# Editing an antibody Fv against a PaaI family thioesterase

The target is a PaaI family thioesterase from Gammaproteobacteria. The site spans helices near its N terminus, a neighbouring strand, and a central helix with the loop that follows.

Target sequence: MKDLKEKMKKFLGSKPEFLSILGFEDFSFDEEKNTYSCVFNPTTALTHSNGTIVQGGFVAGMLDSAMSQFILNIHEFKVNPLTLDLDVKYLMSCRPGKLEVHAKILKMGKSIAFTSAEMYQEGNLIARASSTSKLITFR

Starting Fv: VH: QVQLQQPGAELVKPGASVKLSCKASGYTNTFYVFNWVKQRPGQGLEWIGNVYNYIDLPNYNEKFKNKATLTVDTSSSTAYMQLSSLTSDDSAFYYCVRSSFLRFNYWGQGTLVTVSA VL: EIVMTQAAPSVPVTPGESVSISCRSSKSVLNYFGVILLNWFLQRPGQSPQLLIYRQSRRASGVPDRFSGSGSETAFTLRTSRVEAEDVGVYYCMQTVTPQSTFGSGTKLELK

Folding the sequences together gives this model.
């Protein structure tokens, strides 16, 4: 218990402040659709274009976080996913305010996982991502 | 509809081993964890350990790490728990529980193991 | 290891009465994402346990809305607002924040 939790903190760092910065609020898992969903609420602090458009790097961060969270959760935090690549398609501008990211695991190997994610805001698909992660097992 | 099928009972002799099965049906093409829980008659619940449905990464309660061996056959969605060196203390119900995201939401009916000379 | 304590081994109730069942953990059950990983189960006589509440306060599918959960990182309460005969059984809390998940000792809800 204590050793594993400490190893996870050491391996992942301290509780990630970046999730608070991105406005992470909640997660859920739909067993039927095998979909991990995150709610984010980015503030105007993450924007450009006179406070109206969330910067693309933060959009990528939310998408990547959701995919990584899915891998972490199904392994009950015993496996650390390290992102090897992240491809993002930006389809519409992301505004400050609540949005959802829906992540899927496309393939789970022993050492490599392939994931995808879609970001929706006010019912519109605003971005889509795919990622490859290396799976590191804690000792 | 998720279901976990376990045999109803096993009668075994002291010192022997027994291998309990748990076959999952319904939404088996998703990621979940097989957990095993012990309950002696009239007693509380003890978590034994778990194994993922797709990767050989078992985790054990320290109390049971020399008693139980957990495996999974991913192609048949079937988990197994082998209990070794059986004694009367091992006589109990053994539940198979499917969890997702640490919710223990689907329980088998349990297998009653009776260790009798 | 996290020890889960249910101080009351039984609670007598009259149907229609509101009742609370308490559970405490020896350490915080808050996970890496700031989520409380505390489940509540009901085991009716002769049956397998049934999940009632997960993540401290979320009702599982099909669970009546008279059941609710609340608490802190180390103290937890299950409440039912109008006890029915089908609510009789043993209630267990369970933490899943550590790899070695642990159950409380159980609290039996009995009709007077």
């Amino acid at each position: 218990m204590k050793d594993l939790k400490e190893k996870m903190k050491k391996f992942l760092g301290s509780k990630p402040e970046f999730l608070s910065i991105l406005g992470f609020e909640d997660f859920s898992f739909d067993e039927e659709k095998n979909t991990y969903s995150c709610v984010f609420n980015p503030t105007t602090a993450l924007t450009h274009s006179n406070g109206t458009i969330v910067q693309g790097g933060f959009v990528a961060g939310m998408l990547d976080s959701a995919m990584s969270q899915f891998i972490l959760n199904i392994h009950e935090f015993k496996v650390n996913p390290l992102t090897l690549d992240l491809d993002v398609k930006y389809l519409m501008s992301c505004r400050p305010g609540k949005l959802e990211v829906h992540a899927k695991i496309l393939k789970m190997g022993k050492s490599i996982a392939f994931t995808s994610a879609e970001m929706y805001q006010e019912g519109n698909l605003i971005a889509r991502a795919s990622s490859t992660s290396k799976l590191i097992t804690f000792r | 509809q998720v279901q976990l099928q376990q045999p109803g009972a096993e009668l075994v002799k002291p010192g022997a081993s027994v291998k309990l099965s748990c076959k999952a049906s319904g939404y088996t093409n998703t990621f979940y964890v097989f957990n095993w829980v012990k309950q002696r008659p009239g007693q509380g619940l003890e978590w034994i350990g778990n194994v993922y449905n797709y990767i050989d990464l078992p985790n054990y309660n320290e109390k049971f790490k020399n008693k139980a061996t957990l495996t999974v056959d991913t192609s048949s969605s079937t988990a197994y728990m082998q209990l070794s060196s059986l004694t009367s203390d091992d006589s109990a119900f053994y539940y198979c529980v499917r969890s997702s995201f640490l919710r223990f939401n689907y329980w088998g009916q349990g297998t009653l193991v009776t260790v009798s000379a | 290891e996290i020890v889960m304590t249910q101080a009351a081994p039984s609670v007598p109730v009259t149907p229609g009465e509101s009742v609370s069942i308490s559970c405490r953990s020896s350490k915080s059950v808050l996970n890496y994402f700031g989520v409380i990983l505390l489940n509540w189960f009901l085991q009716r006589p002769g049956q397998s346990p049934q999940l009632l509440i997960y993540r401290q306060s979320r009702r599982a599918s099909g669970v009546p809305d008279r059941f609710s959960g609340s608490g802190s990182e180390t103290a937890f309460t299950l409440r039912t607002s109008r006890v029915e005969a089908e609510d009789v059984g043993v209630y267990y809390c369970m933490q899943t924040v550590t790899p070695q998940s642990t159950f409380g000792s159980g609290t039996k809800l009995e009709l007077k």

Numbering is sequential along each chain. Binder residues are marked heavy or light, and unmarked residues are the target's. All structures and outcomes here are computed, with no experimental confirmation.

## Heavy Y to L at position 52, light N to F at position 31

With these two edits, predicted binding goes up. Heavy L52 still touches H75 but gives up E76 and a hydrogen bond to the H75 backbone. Light F31 rests against F77, which the asparagine only grazed. That aromatic contact may outweigh the losses, though neither edit is isolated. This variant becomes the current lead.

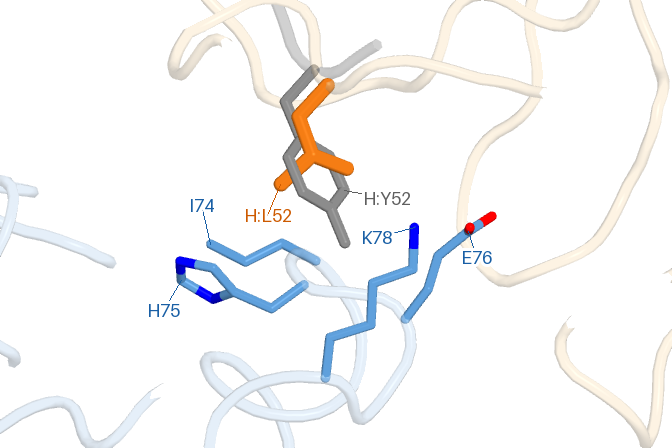
Heavy Y to L at position 52, with the old side chain gray, the new one orange, and target I74, H75, E76 and K78 blue. Only one of the repeated predictions is pictured each time, with dashes for its possible hydrogen bonds; some don't hold up in repeat predictions, and the text doesn't count them.

## Heavy F to D at position 31, N to T at position 50, S to I at position 100

Built into the current lead, these edits loosen modelled binding and are dropped. Heavy D31 loses the phenylalanine's contacts with I74, I105 and M108, and heavy T50 loses hydrogen bonds to E76 and K78. Heavy I100 adds packing against F29 and E31, apparently too little to compensate.

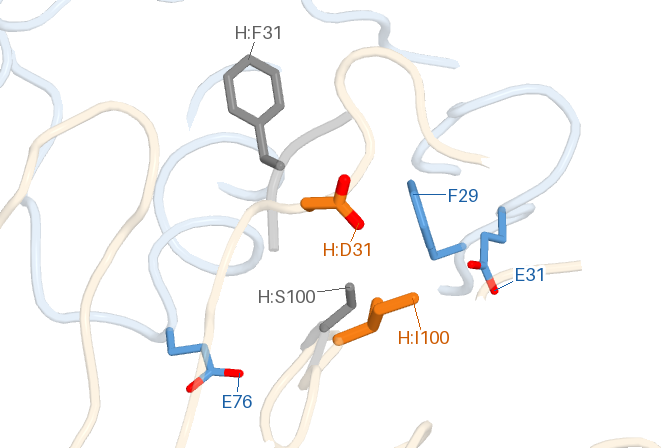
Heavy F to D at position 31 and S to I at position 100 near F29, E31 and E76, with the old binder laid onto the new pose.

## Light Y to L at position 32

This edit looks neutral for predicted affinity. Leucine keeps L12 and F77 and adds M8, while losing P16, L72 and a backbone hydrogen bond with L12. The patch seems to accept either side chain, and the tyrosine stays.

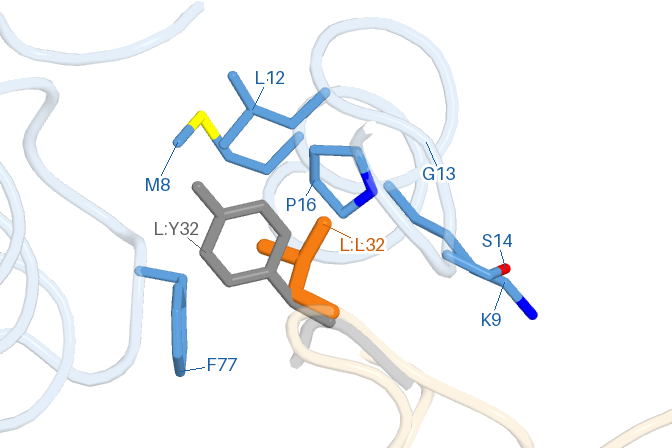
Light Y to L at position 32 beside M8, L12, P16 and F77.

## Heavy N to K at position 50

Expected affinity with lysine is about that of the current lead. A salt bridge to E76 replaces hydrogen bonds to E76 and K78, plausibly an even trade. The asparagine is retained.

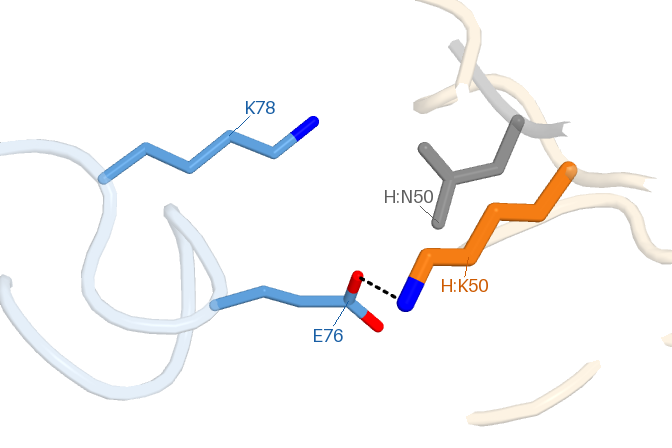
Heavy N to K at position 50 with E76 and K78.

## Heavy N to W at position 50, light V to L at position 35

This variant is predicted to perform worse than the current lead and is set aside. Heavy W50 lies against E76 and K78 without the asparagine's hydrogen bonds, while light L35 touches F27 as valine did. Depriving two charged groups of a polar partner is the likelier cost.

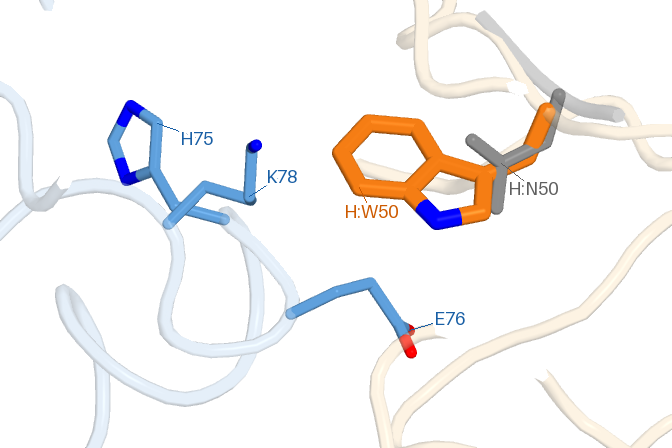
Heavy N to W at position 50 with H75, E76 and K78.

## Light R to K at position 55

When lysine is introduced, the modelled complex is weaker, so arginine stays. The salt bridge to D26 and the hydrogen bond to the F27 backbone survive, but packing against F27 goes. Arginine's flat guanidinium group probably supplies useful surface as well as charge.

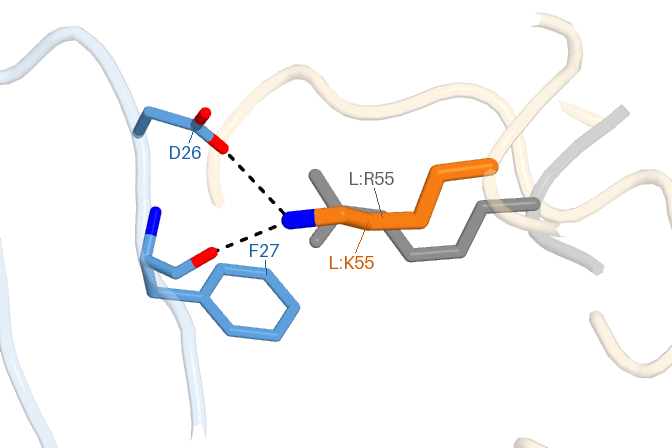
Light R to K at position 55 with D26 and F27.

## Heavy F to I at position 101

Put isoleucine here and predicted binding rises. It keeps F29, N73 and I74, and exchanges Y36 and F70 for F27. Elsewhere, heavy L57 reaches K78 and T137, and light L30 forms a backbone hydrogen bond with G13, suggesting that the smaller hydrophobe lets the Fv settle differently. The edit is carried forward.

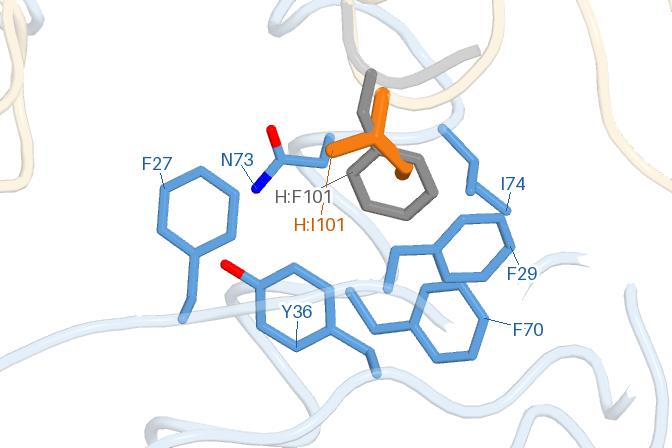
Heavy F to I at position 101 among F27, F29, Y36, F70, N73 and I74.

## Heavy L to F at position 52, heavy L to W at position 57, light P to L at position 99

Together these edits tighten computed binding, and all join the current lead. Heavy F52 adds E76 to its H75 contact, and heavy W57 covers V79 as well as K78 and T137. Light L99 trades the proline's M8 contact for packing and a backbone hydrogen bond with D3. Broader rings and a backbone amide freed from proline could each contribute.

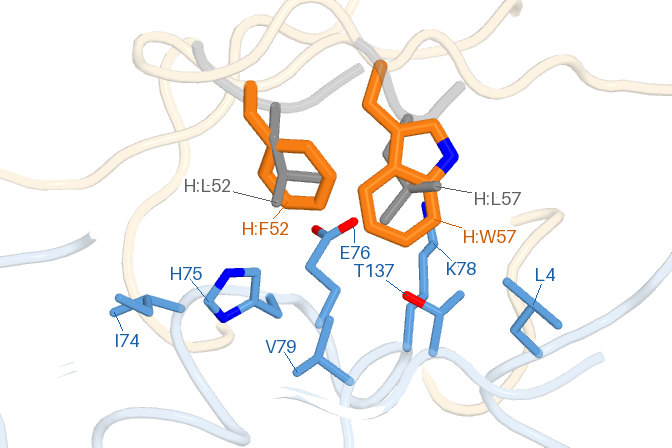
Heavy L to W at position 57 and L to F at position 52 with H75, E76, K78, V79 and T137.

## Heavy W to K at position 57, S to N at position 99

This pair brings a large predicted loss of affinity and is discarded. Heavy K57 loses V79 and T137 and only brushes K78, while heavy N99 turns a marginal E76 contact into a hydrogen bond. Replacing a broad ring with a positive charge near K78 probably does the damage, though it is not tested alone.

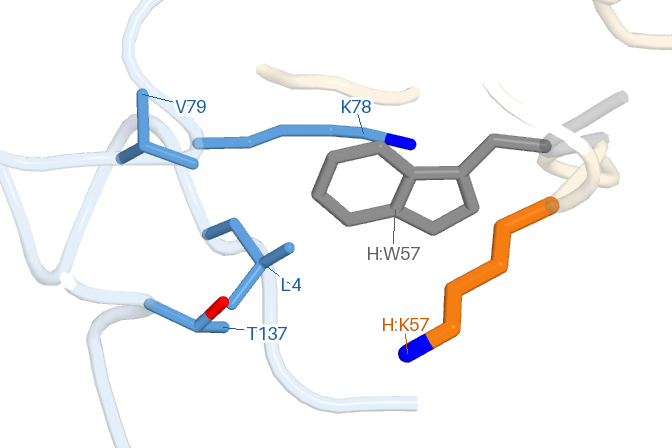
Heavy W to K at position 57 with K78, V79 and T137.

## Light F to S at position 33

Predicted affinity with serine hardly departs from the current lead, which keeps its phenylalanine. Serine retains F24 and the backbone hydrogen bond with S14 but loses L19, F27, Q69 and F77. The contacts do not explain why shedding so much packing costs so little.

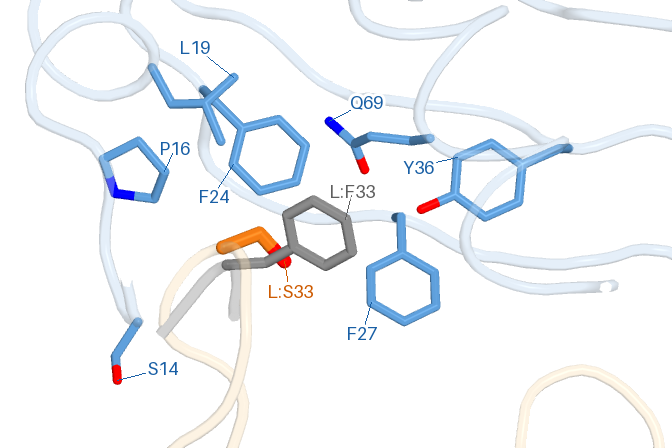
Light F to S at position 33 with S14, L19, F24, F27 and Q69.

## Heavy R to A at position 98, light F to I at position 31

This variant fares worse in the prediction and is not kept. Heavy A98 cannot make the arginine's salt bridge to E31, and light I31 holds F77 but loses K9. Either loss could account for the decline.

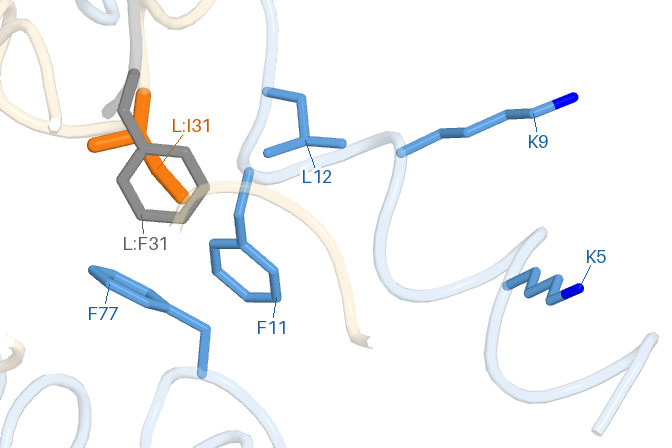
Light F to I at position 31 with K5, K9 and F77.

## Heavy Y to F at position 54, light V to A at position 97

With both edits, the modelled complex is tighter, and the variant becomes the current lead. Heavy F54 sits against I74 and H75, giving up the tyrosine's hydrogen bonds to them. Light A97, like the valine, scarcely reaches the target, but nearby light L99 gains L4 and K5. The benefit may therefore be partly indirect.

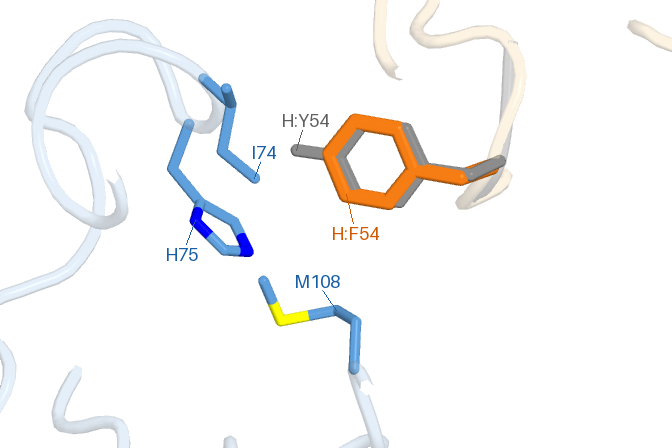
Heavy Y to F at position 54 with I74, H75 and M108.

## Heavy F to P at position 54, light F to W at position 31

Make these edits and predicted binding falls, so neither is kept. Heavy P54 loses I74 and H75, and the hydrogen bond from heavy T30 to N34 also goes. Light W31 adds K9 to the existing K5 and F77 contacts. The proline seems the likelier cause, though the tryptophan's bulk cannot be excluded.

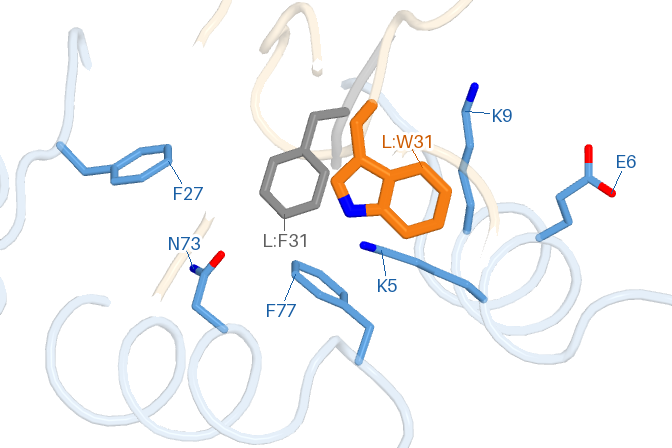
Light F to W at position 31 with K5, K9 and F77.

## Light T to I at position 98, L to M at position 99

These edits roughly preserve computed binding, leaving the current lead unchanged. Light I98 touches E6 as threonine did. Light M99 keeps K78 and the backbone hydrogen bond to D3 but sheds the leucine's other packing, which hints that the backbone interaction matters more.

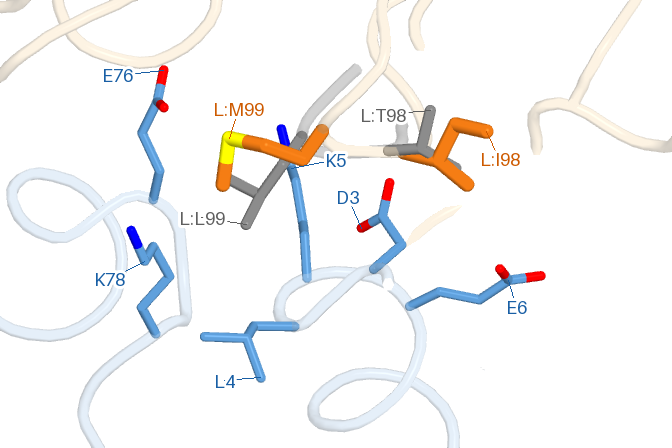
Light L to M at position 99 and T to I at position 98 with D3, L4, K5, E6 and K78.

## Heavy W to S at position 57, light F to K at position 33

The prediction for this pair is a large drop in affinity, and both edits are rejected. Heavy S57 hydrogen bonds to K78 but loses the tryptophan's packing. Light K33 makes no lasting contact where phenylalanine met a largely hydrophobic patch. Since serine is tolerated there, the cost probably comes from the new charge, the missing tryptophan, or both.

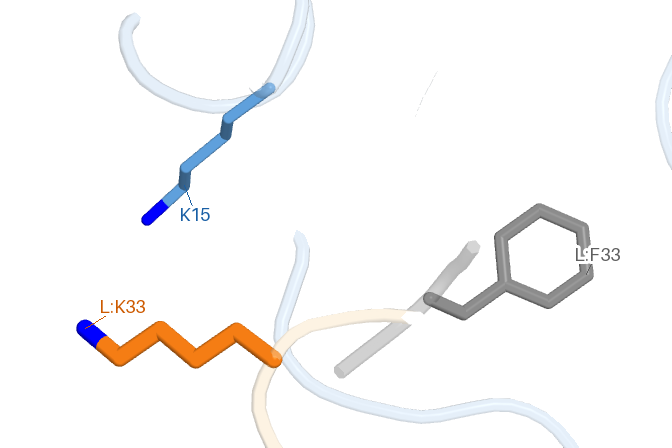
Light F to K at position 33 near K15, with the old binder laid onto the new pose.

## The final design

The best design is the variant that introduces heavy F54 and light A97. It also carries heavy F52, heavy W57, heavy I101, light F31 and light L99. Its predicted binding is far better than the starting design's, and its interface is modelled with confidence.

Final Fv: VH: QVQLQQPGAELVKPGASVKLSCKASGYTNTFYVFNWVKQRPGQGLEWIGNVFNFIDWPNYNEKFKNKATLTVDTSSSTAYMQLSSLTSDDSAFYYCVRSSILRFNYWGQGTLVTVSA VL: EIVMTQAAPSVPVTPGESVSISCRSSKSVLFYFGVILLNWFLQRPGQSPQLLIYRQSRRASGVPDRFSGSGSETAFTLRTSRVEAEDVGVYYCMQTATLQSTFGSGTKLELK

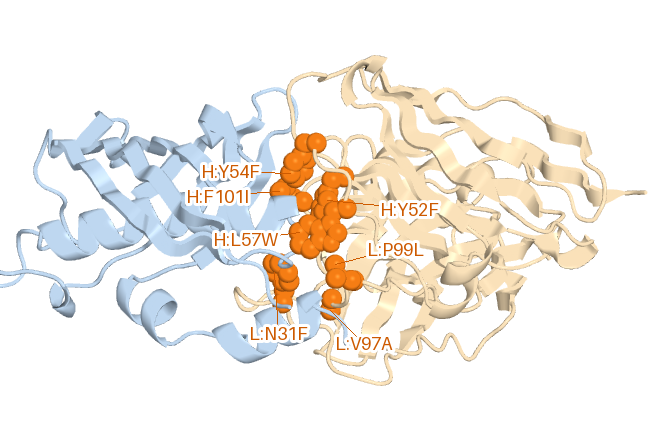
The whole final complex, with the target pale blue, the binder pale orange, and side chains that differ from the start as orange spheres.

## What this target wants from a binder

The predictions favor hydrophobic cover along the target's I74 to V79 stretch: phenylalanines at heavy 31, 52 and 54 and light 31, and tryptophan at heavy 57. These preferences all come from combined edits. Single edits support isoleucine over phenylalanine at heavy 101, against F29 and I74, and arginine over lysine at light 55, against D26 and F27.

Around this core, they favor a polar partner for E76 at heavy 50 and a backbone at light 99 that can hydrogen bond to D3. Arginine at heavy 98 may be worth keeping, though its salt bridge is absent from the final model. Light 32 tolerates leucine, and light 33 serine.

The edits to avoid, judging from the combinations predicted to bind worse, put charge at heavy 31, heavy 57 or light 33, remove the ring at heavy 54 or 57, or place tryptophan at heavy 50.